# Shaping a Minibinder Against Ribosomal Protein uL18

The starting design is a 64-residue minibinder with four strands and a final helix, modelled against large ribosomal subunit protein uL18.

Target sequence: MASTLTVRKSLSDRAKARARRQARGRKKIFGTVERPRMVVTRSSKHVFVQVIDDVAGNTLVSASTMEAELREMSGDKTAKAARVGTIIGERAKAAGITKVVFDKAGNQYHGRIAALADAAREAGLDF

Starting design: DYEILEERTLESKKGLILYADKIRRNGKLEYALTIYDKKTDEMLAEMFFDSKEEFEIMVEDWLQ

The binder's sheet lies against an arginine-rich target helix, where its Glu7, Asp21 and Asp41 form salt bridges among the target's Arg20, Arg21 and Arg24. Its fourth strand makes a backbone hydrogen bond to target Gln50, and a turn reaches target Ala56 and Gly57. The binder's helix covers target Met66 and the loop from Ser43 to Lys45.

All structures and outcomes here are computed rather than measured, with a model's score for the interface standing in for binding. Each candidate mutates the running best, initially the starting design, and is compared with it.

## D61H

D61H comes out behind in the prediction. Asp61, on the binder's helix, hydrogen-bonds to target Ser43, Ser44 and the backbone of Lys45. Histidine is larger and mostly neutral, so it probably cannot match a compact carboxylate in this polar loop. The candidate has no reliable pose to confirm that, and the starting design stays.

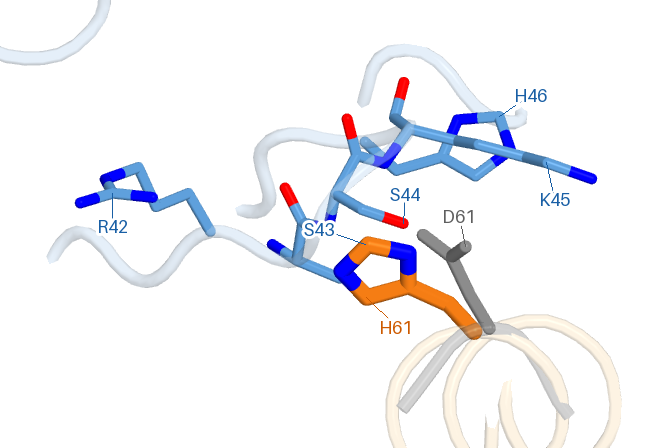
D61H laid onto the starting pose near target Ser43, Ser44 and Lys45, with the old side chain gray, the new one orange and target residues blue. In every panel, a dashed line is a polar contact in that particular model; the text counts only contacts that most of the models share.

## A45K/E46Y

The pair A45K/E46Y is inferior by the score, and its placement is uncertain. On the binder's fourth strand, Ala45 only grazes target Thr41, while Glu46 lies against target Arg24 and forms a salt bridge with Lys27. Removing an acid and adding a base beside this positive surface plausibly hurts, though the two effects cannot be separated.

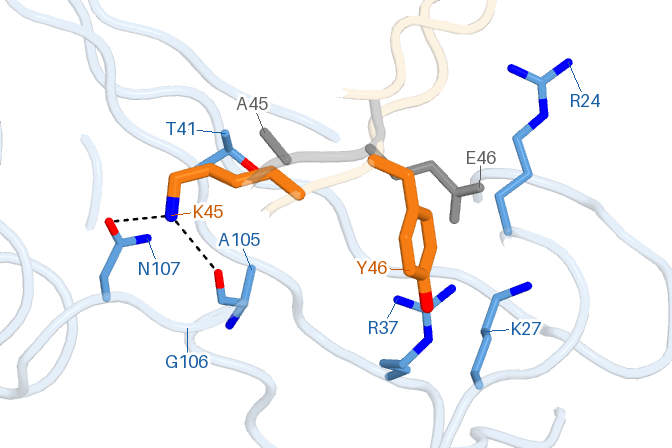
A45K/E46Y with target Arg24, Lys27 and Thr41.

## D21W

With D21W, the prediction falls behind the starting design. Asp21, on the binder's second strand, forms salt bridges with target Arg21 and Arg24. Tryptophan can stack on arginine, but it gives up the charge pairing and needs far more room. Either cost could be responsible, as the model finds no dependable pose.

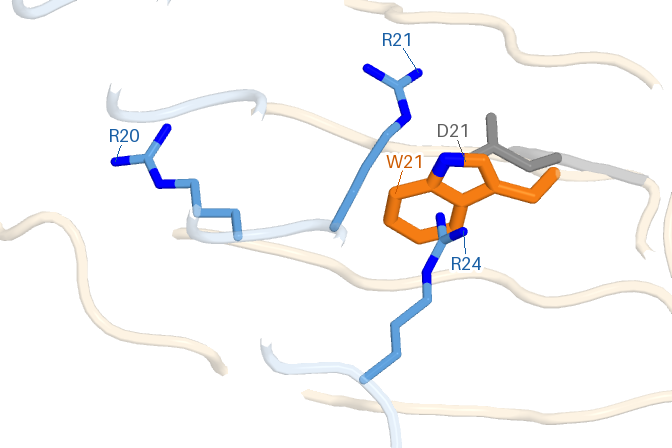
D21W laid onto the starting pose beside target Arg20, Arg21 and Arg24.

## M58L

M58L proves inferior by the score. Met58 in the binder's helix rests on target Met66. Leucine is also hydrophobic, but it is branched and shorter, which suggests that methionine's reach and flexibility matter here. Where the leucine would sit remains uncertain.

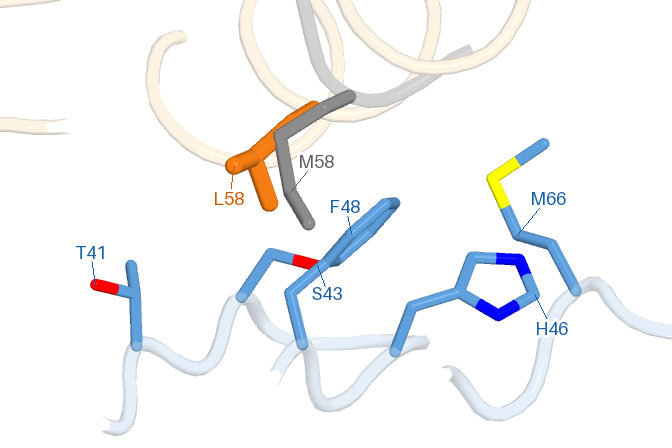
M58L among target Ser43, His46, Phe48 and Met66.

## Y19L

Y19L leaves the prediction about level. Tyr19, on the binder's second strand, touches target Ala17, Arg20 and Arg21 and hydrogen-bonds to Arg20 and Arg24. Leucine keeps only the packing on Arg20 and Arg21. Binder Asp21 and Ala32 also lose packing on target Arg24, while binder Tyr36 gains a hydrogen bond to the backbone of target Arg20. The tyrosine's own bonds appear dispensable, but without a gain the mutation is not kept.

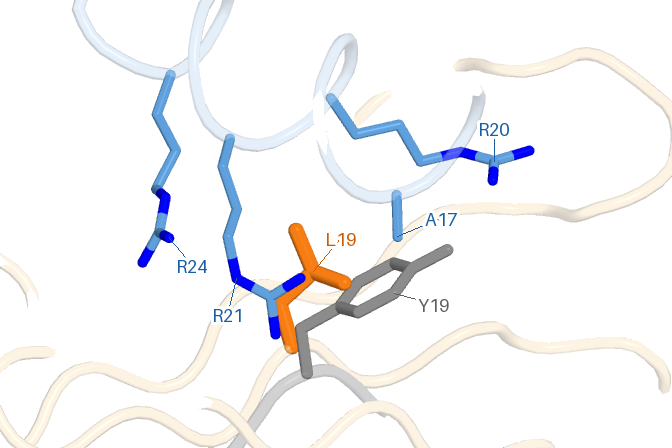
Y19L beside target Ala17, Arg20, Arg21 and Arg24.

## E30Q/D61L

E30Q/D61L comes out far behind in the prediction and cannot be placed with confidence. Binder Glu30, on the third strand, has no lasting target contact, whereas Asp61 bonds to the target's Ser43 loop. A leucine side chain cannot hydrogen-bond, making it the likelier cause, although the lost charge at position 30 may contribute.

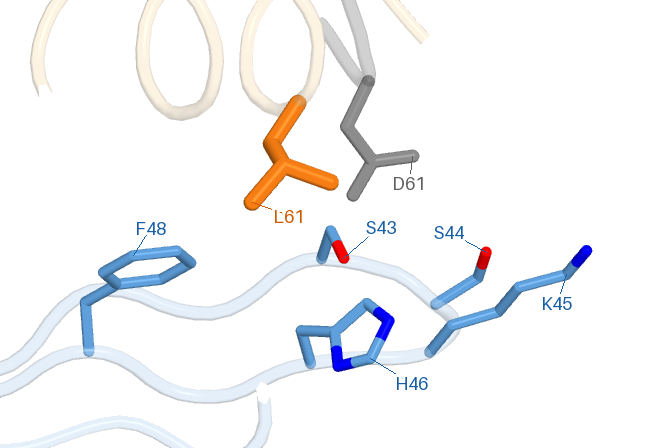
D61L near target Ser43, Ser44, Lys45 and His46.

## D21V/M47H

By the score, D21V/M47H is far inferior. Valine removes the binder carboxylate that pairs with target Arg21 and Arg24. Histidine replaces Met47, a fourth-strand residue lying on target Thr41 and Phe48, with a rigid polar ring. No trustworthy pose emerges, and either mutation could weaken its part of the modelled interface.

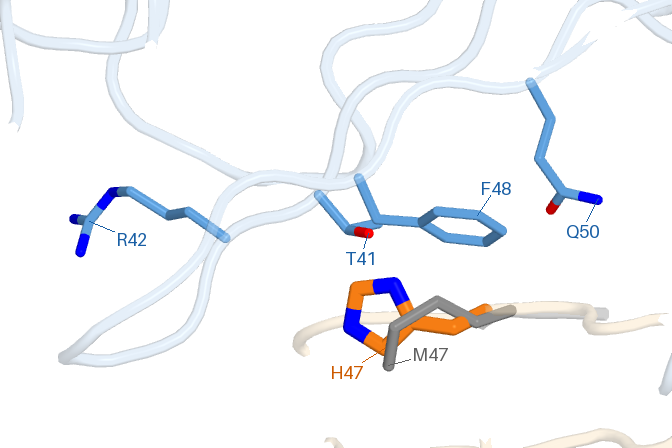
M47H laid onto the starting pose near target Thr41, Phe48 and Gln50.

## W62E

The prediction puts W62E behind the starting design. Trp62, near the end of the binder's helix, leans on target Ser43. Glutamate trades a broad ring for a charge that prefers water, so lost packing is a reasonable explanation, though the new pose is unresolved.

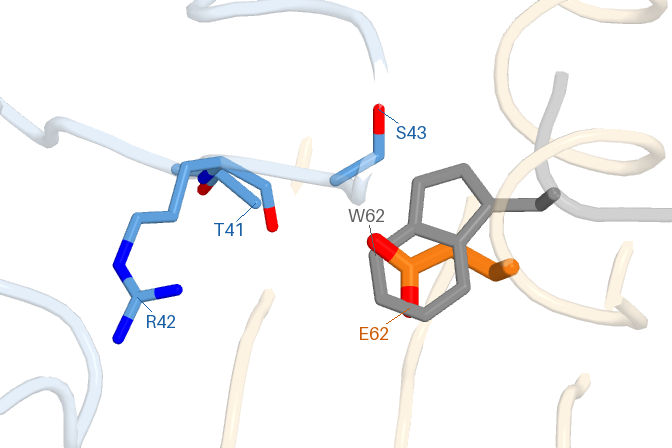
W62E beside target Thr41, Arg42 and Ser43.

## E54Q

E54Q comes out ahead in the prediction. Glu54 in the binder's helix touches target Met66 but lies close to the like charge of target Glu67. Glutamine keeps the Met66 contact and adds a hydrogen bond to target Ser64. An amide of nearly the same shape removes the repulsion and supplies a hydrogen-bond donor, and both probably help. This candidate becomes the running best.

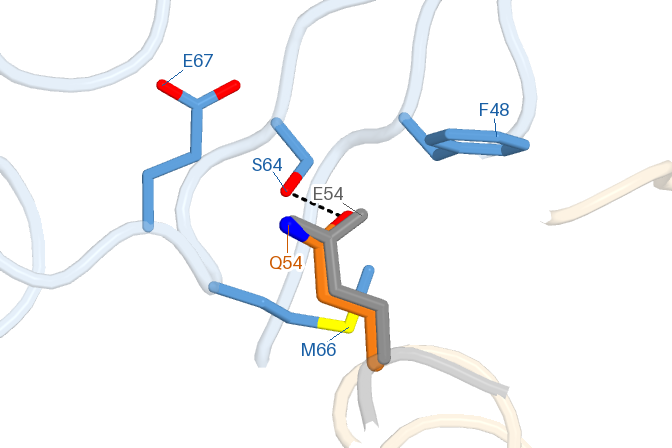
E54Q with target Phe48, Ser64, Met66 and Glu67.

## D41R/W62F

Added to E54Q, D41R/W62F is superior by the score. Binder loop residue Asp41 gives up its salt bridge to target Arg20, and the arginine merely brushes target Ala23. In the binder's helix, Phe62 contacts target Thr41 as well as the Ser43 that tryptophan touched.

The pose shifts: binder Met58 gains contact with target Ser43, while binder Tyr19 loses its packing on target Ala17 and its hydrogen bond to Arg20. The smaller ring may let the helix settle better, but this comparison cannot credit either mutation alone. Both are carried forward in the new running best.

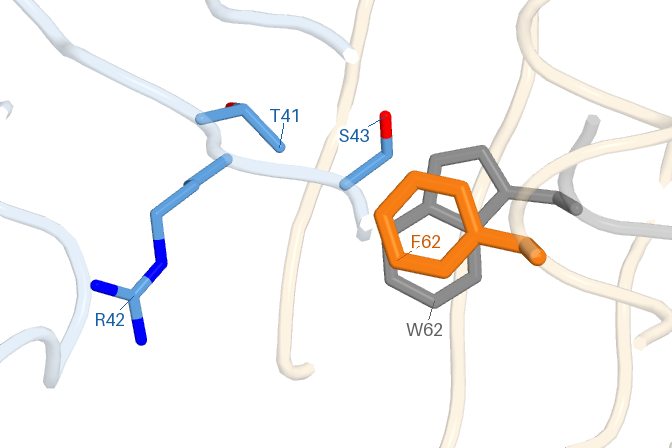
W62F beside target Thr41, Arg42 and Ser43.

## I4A/M47K

I4A/M47K falls far behind the running best in the prediction, with no convincing pose. Ile4, on the binder's first strand, now rests on target Ala17, and alanine shortens its reach. Lysine puts a charge where binder Met47 covers target Thr41 and Phe48. As with histidine, a polar residue at position 47 accompanies a large loss, again alongside another mutation.

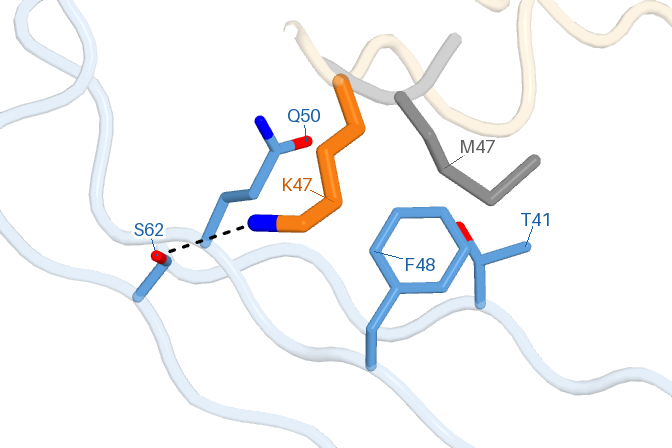
M47K near target Thr41, Phe48 and Gln50.

## N26Y

N26Y is far inferior by the score. Asn26, in a binder turn, hydrogen-bonds to target Asn58 and the backbone of Ala56. Tyrosine retains the Ala56 bond but only lies against Asn58. Binder Arg25 loses its packing on target Gly57, while binder Glu46 gains packing on target Arg24. The turn seems to suit a small polar residue, though these modest contact changes do not fully explain so large a loss.

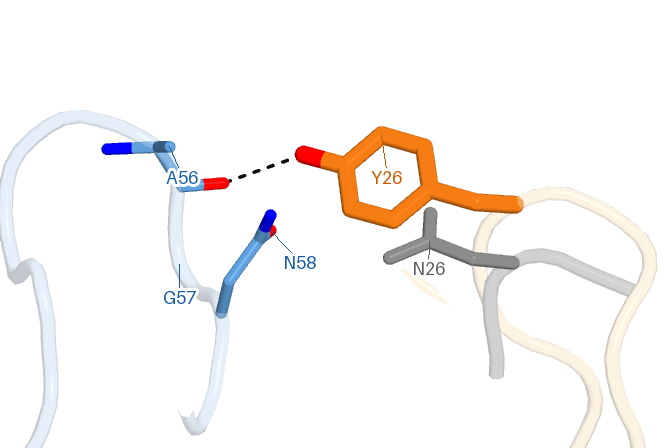
N26Y with target Ala56, Gly57 and Asn58.

## T9I/R41D

T9I/R41D scores about even with the running best. Thr9, on the binder's first strand, has no persistent contact in that design, and isoleucine only skims target Thr6 and Arg14. The restored Asp41 forms salt bridges with target Arg20 and Arg24, and in the shifted pose binder Glu46 pairs with target Lys27. These added bridges bring no net predicted gain, hinting that the charge at position 41 matters little. The running best is unchanged.

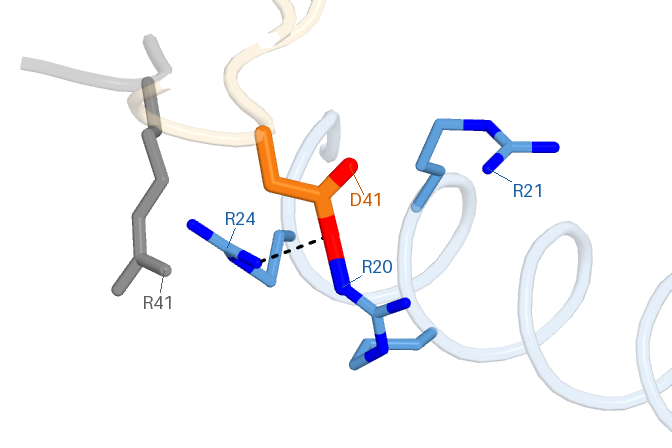
R41D beside target Arg20, Arg21 and Arg24.

## R25K/D61S

The prediction places R25K/D61S far behind. Arg25, on the binder's second strand, lies along target Gly57 and Asn58 and hydrogen-bonds to Thr59 and the Gly57 backbone. Lysine keeps the charge but lacks arginine's flat, multi-donor tip. Serine at binder position 61 is shorter than aspartate and neutral, so it may engage target Ser43 and Lys45 less well. The pose is doubtful, and neither mutation is isolated.

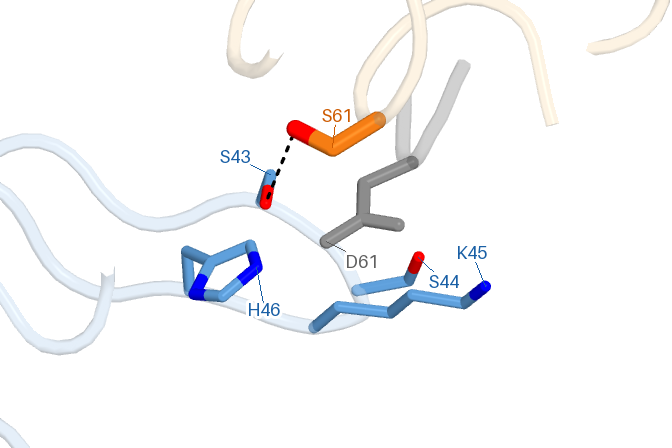
D61S near target Ser43, Ser44, Lys45 and His46.

## F62E

F62E comes out far behind in the prediction. The mutation removes the binder ring that covers target Thr41 and Ser43, and the model no longer settles on a pose. Glutamate has now fared worse than both tryptophan and phenylalanine here, which points to a need for nonpolar packing despite the nearby target Arg42.

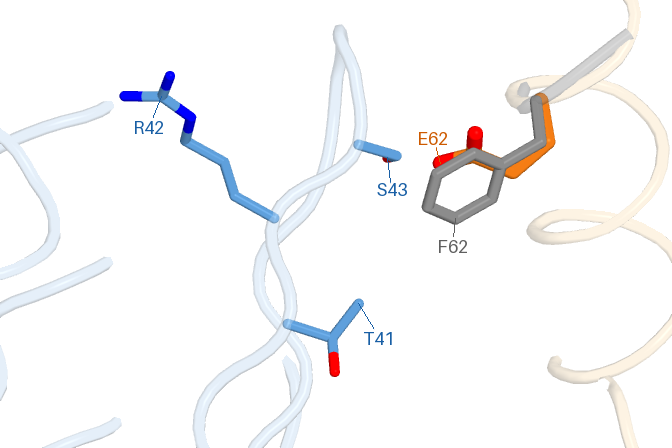
F62E laid onto the running best's pose beside target Thr41, Arg42 and Ser43.

## R25F/E42G

R25F/E42G is far inferior by the score and has no reliable placement. Phenylalanine cannot supply the hydrogen bonds that binder Arg25 makes to target Gly57 and Thr59. Binder Glu42 has no regular target contact, but glycine could loosen its loop. Both replacements of Arg25 accompany large losses, implicating that residue without isolating it.

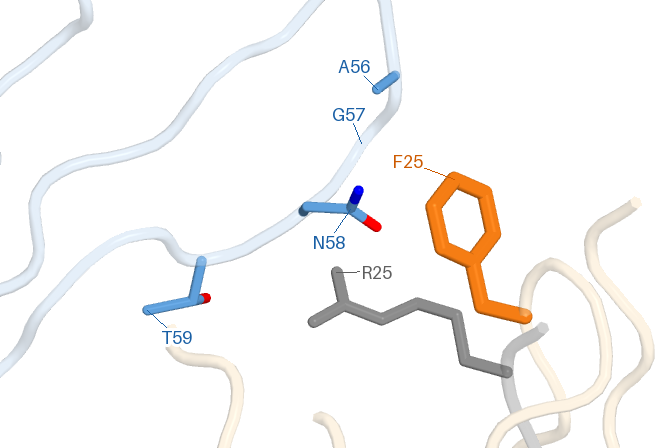
R25F with target Ala56, Gly57, Asn58 and Thr59.

## M43S/E46I

M43S/E46I ends up behind in the prediction. Binder loop residue Met43 lies on target Arg24, whereas serine touches Ala23 instead. Binder Glu46 has a salt bridge to target Arg24 and a backbone hydrogen bond to Gln50; isoleucine retains neither and simply rests on Arg24.

As the pose shifts, binder Tyr19 meets target Ala19, but binder Met58 loses target Ser43 and binder Phe62 loses target Thr41. Changes beside one target helix thus appear to unsettle packing elsewhere.

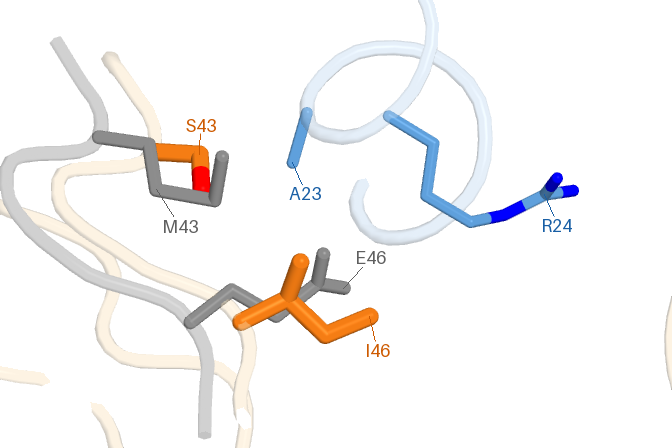
M43S/E46I beside target Ala23 and Arg24.

## T9I

On its own, T9I is roughly level by the score and is not kept. The pose moves, but neither threonine nor isoleucine at binder position 9 holds a contact with the target. This neutral result suggests that R41D was also close to neutral in T9I/R41D, leaving W62F as the likelier source of the earlier paired gain.

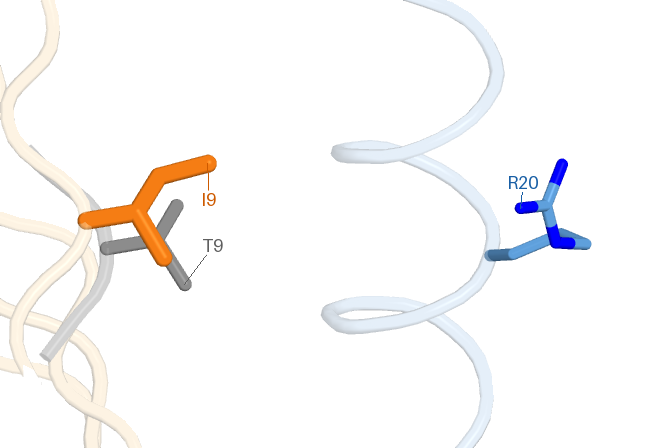
T9I with target Arg20.

## Q64N

Q64N makes no appreciable difference to the prediction. At the binder's C-terminus, neither glutamine nor the shorter asparagine keeps in touch with the target, so the running best stands.

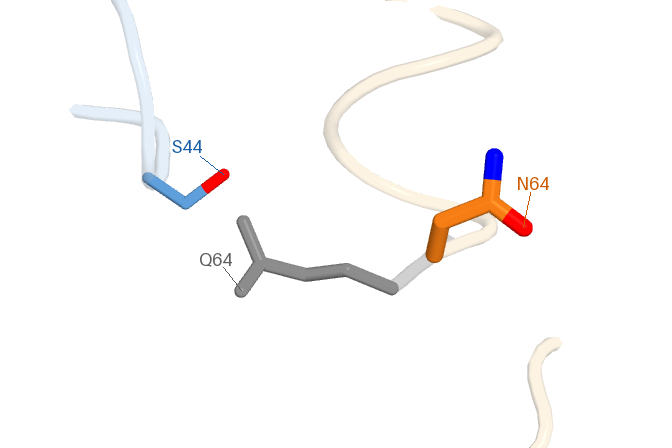
Q64N with target Ser44.

## The final design: D41R/E54Q/W62F

The best design overall carries D41R/E54Q/W62F. It comes out far ahead of the start in the prediction, and its interface is modelled with confidence.

Final design: DYEILEERTLESKKGLILYADKIRRNGKLEYALTIYDKKTREMLAEMFFDSKEQFEIMVEDFLQ

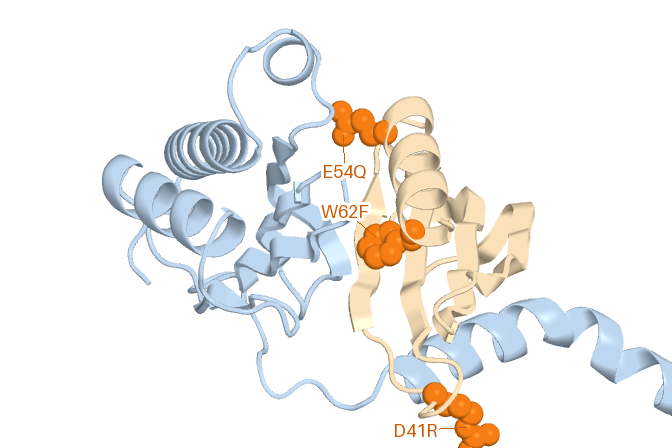
The whole final complex, with the target pale blue, the binder pale orange and the side chains that differ from the start as orange spheres.

## What the predictions favor against uL18

The predictions favor a binder that matches each patch of the target separately. Along the basic helix, they favor acids: binder Asp21 pairs with target Arg20 in the final design, and binder Glu46 with target Arg24. Near target Glu67, they prefer neutral glutamine at binder position 54, bonded to target Ser64.

Across target Thr41, Ser43, Phe48 and Met66, they favor well-fitted nonpolar side chains: methionine at binder positions 47 and 58, and an aromatic ring at 62, probably best as phenylalanine. At the edges they favor specific hydrogen bonding, from binder Asp61 to target Ser43 and from binder Arg25 and Asn26 to target residues Ala56 through Thr59. The evidence for binder positions 25, 46 and 47 comes only from paired mutations and is less certain.

The predictions disfavor an acid at binder position 54 or 62, bulky rings at 21 or 26, leucine at 58 and the replacements tried for Asp61. Binder positions 9, 19 and 64, and probably 41, tolerate the changes tried and appear to offer less leverage.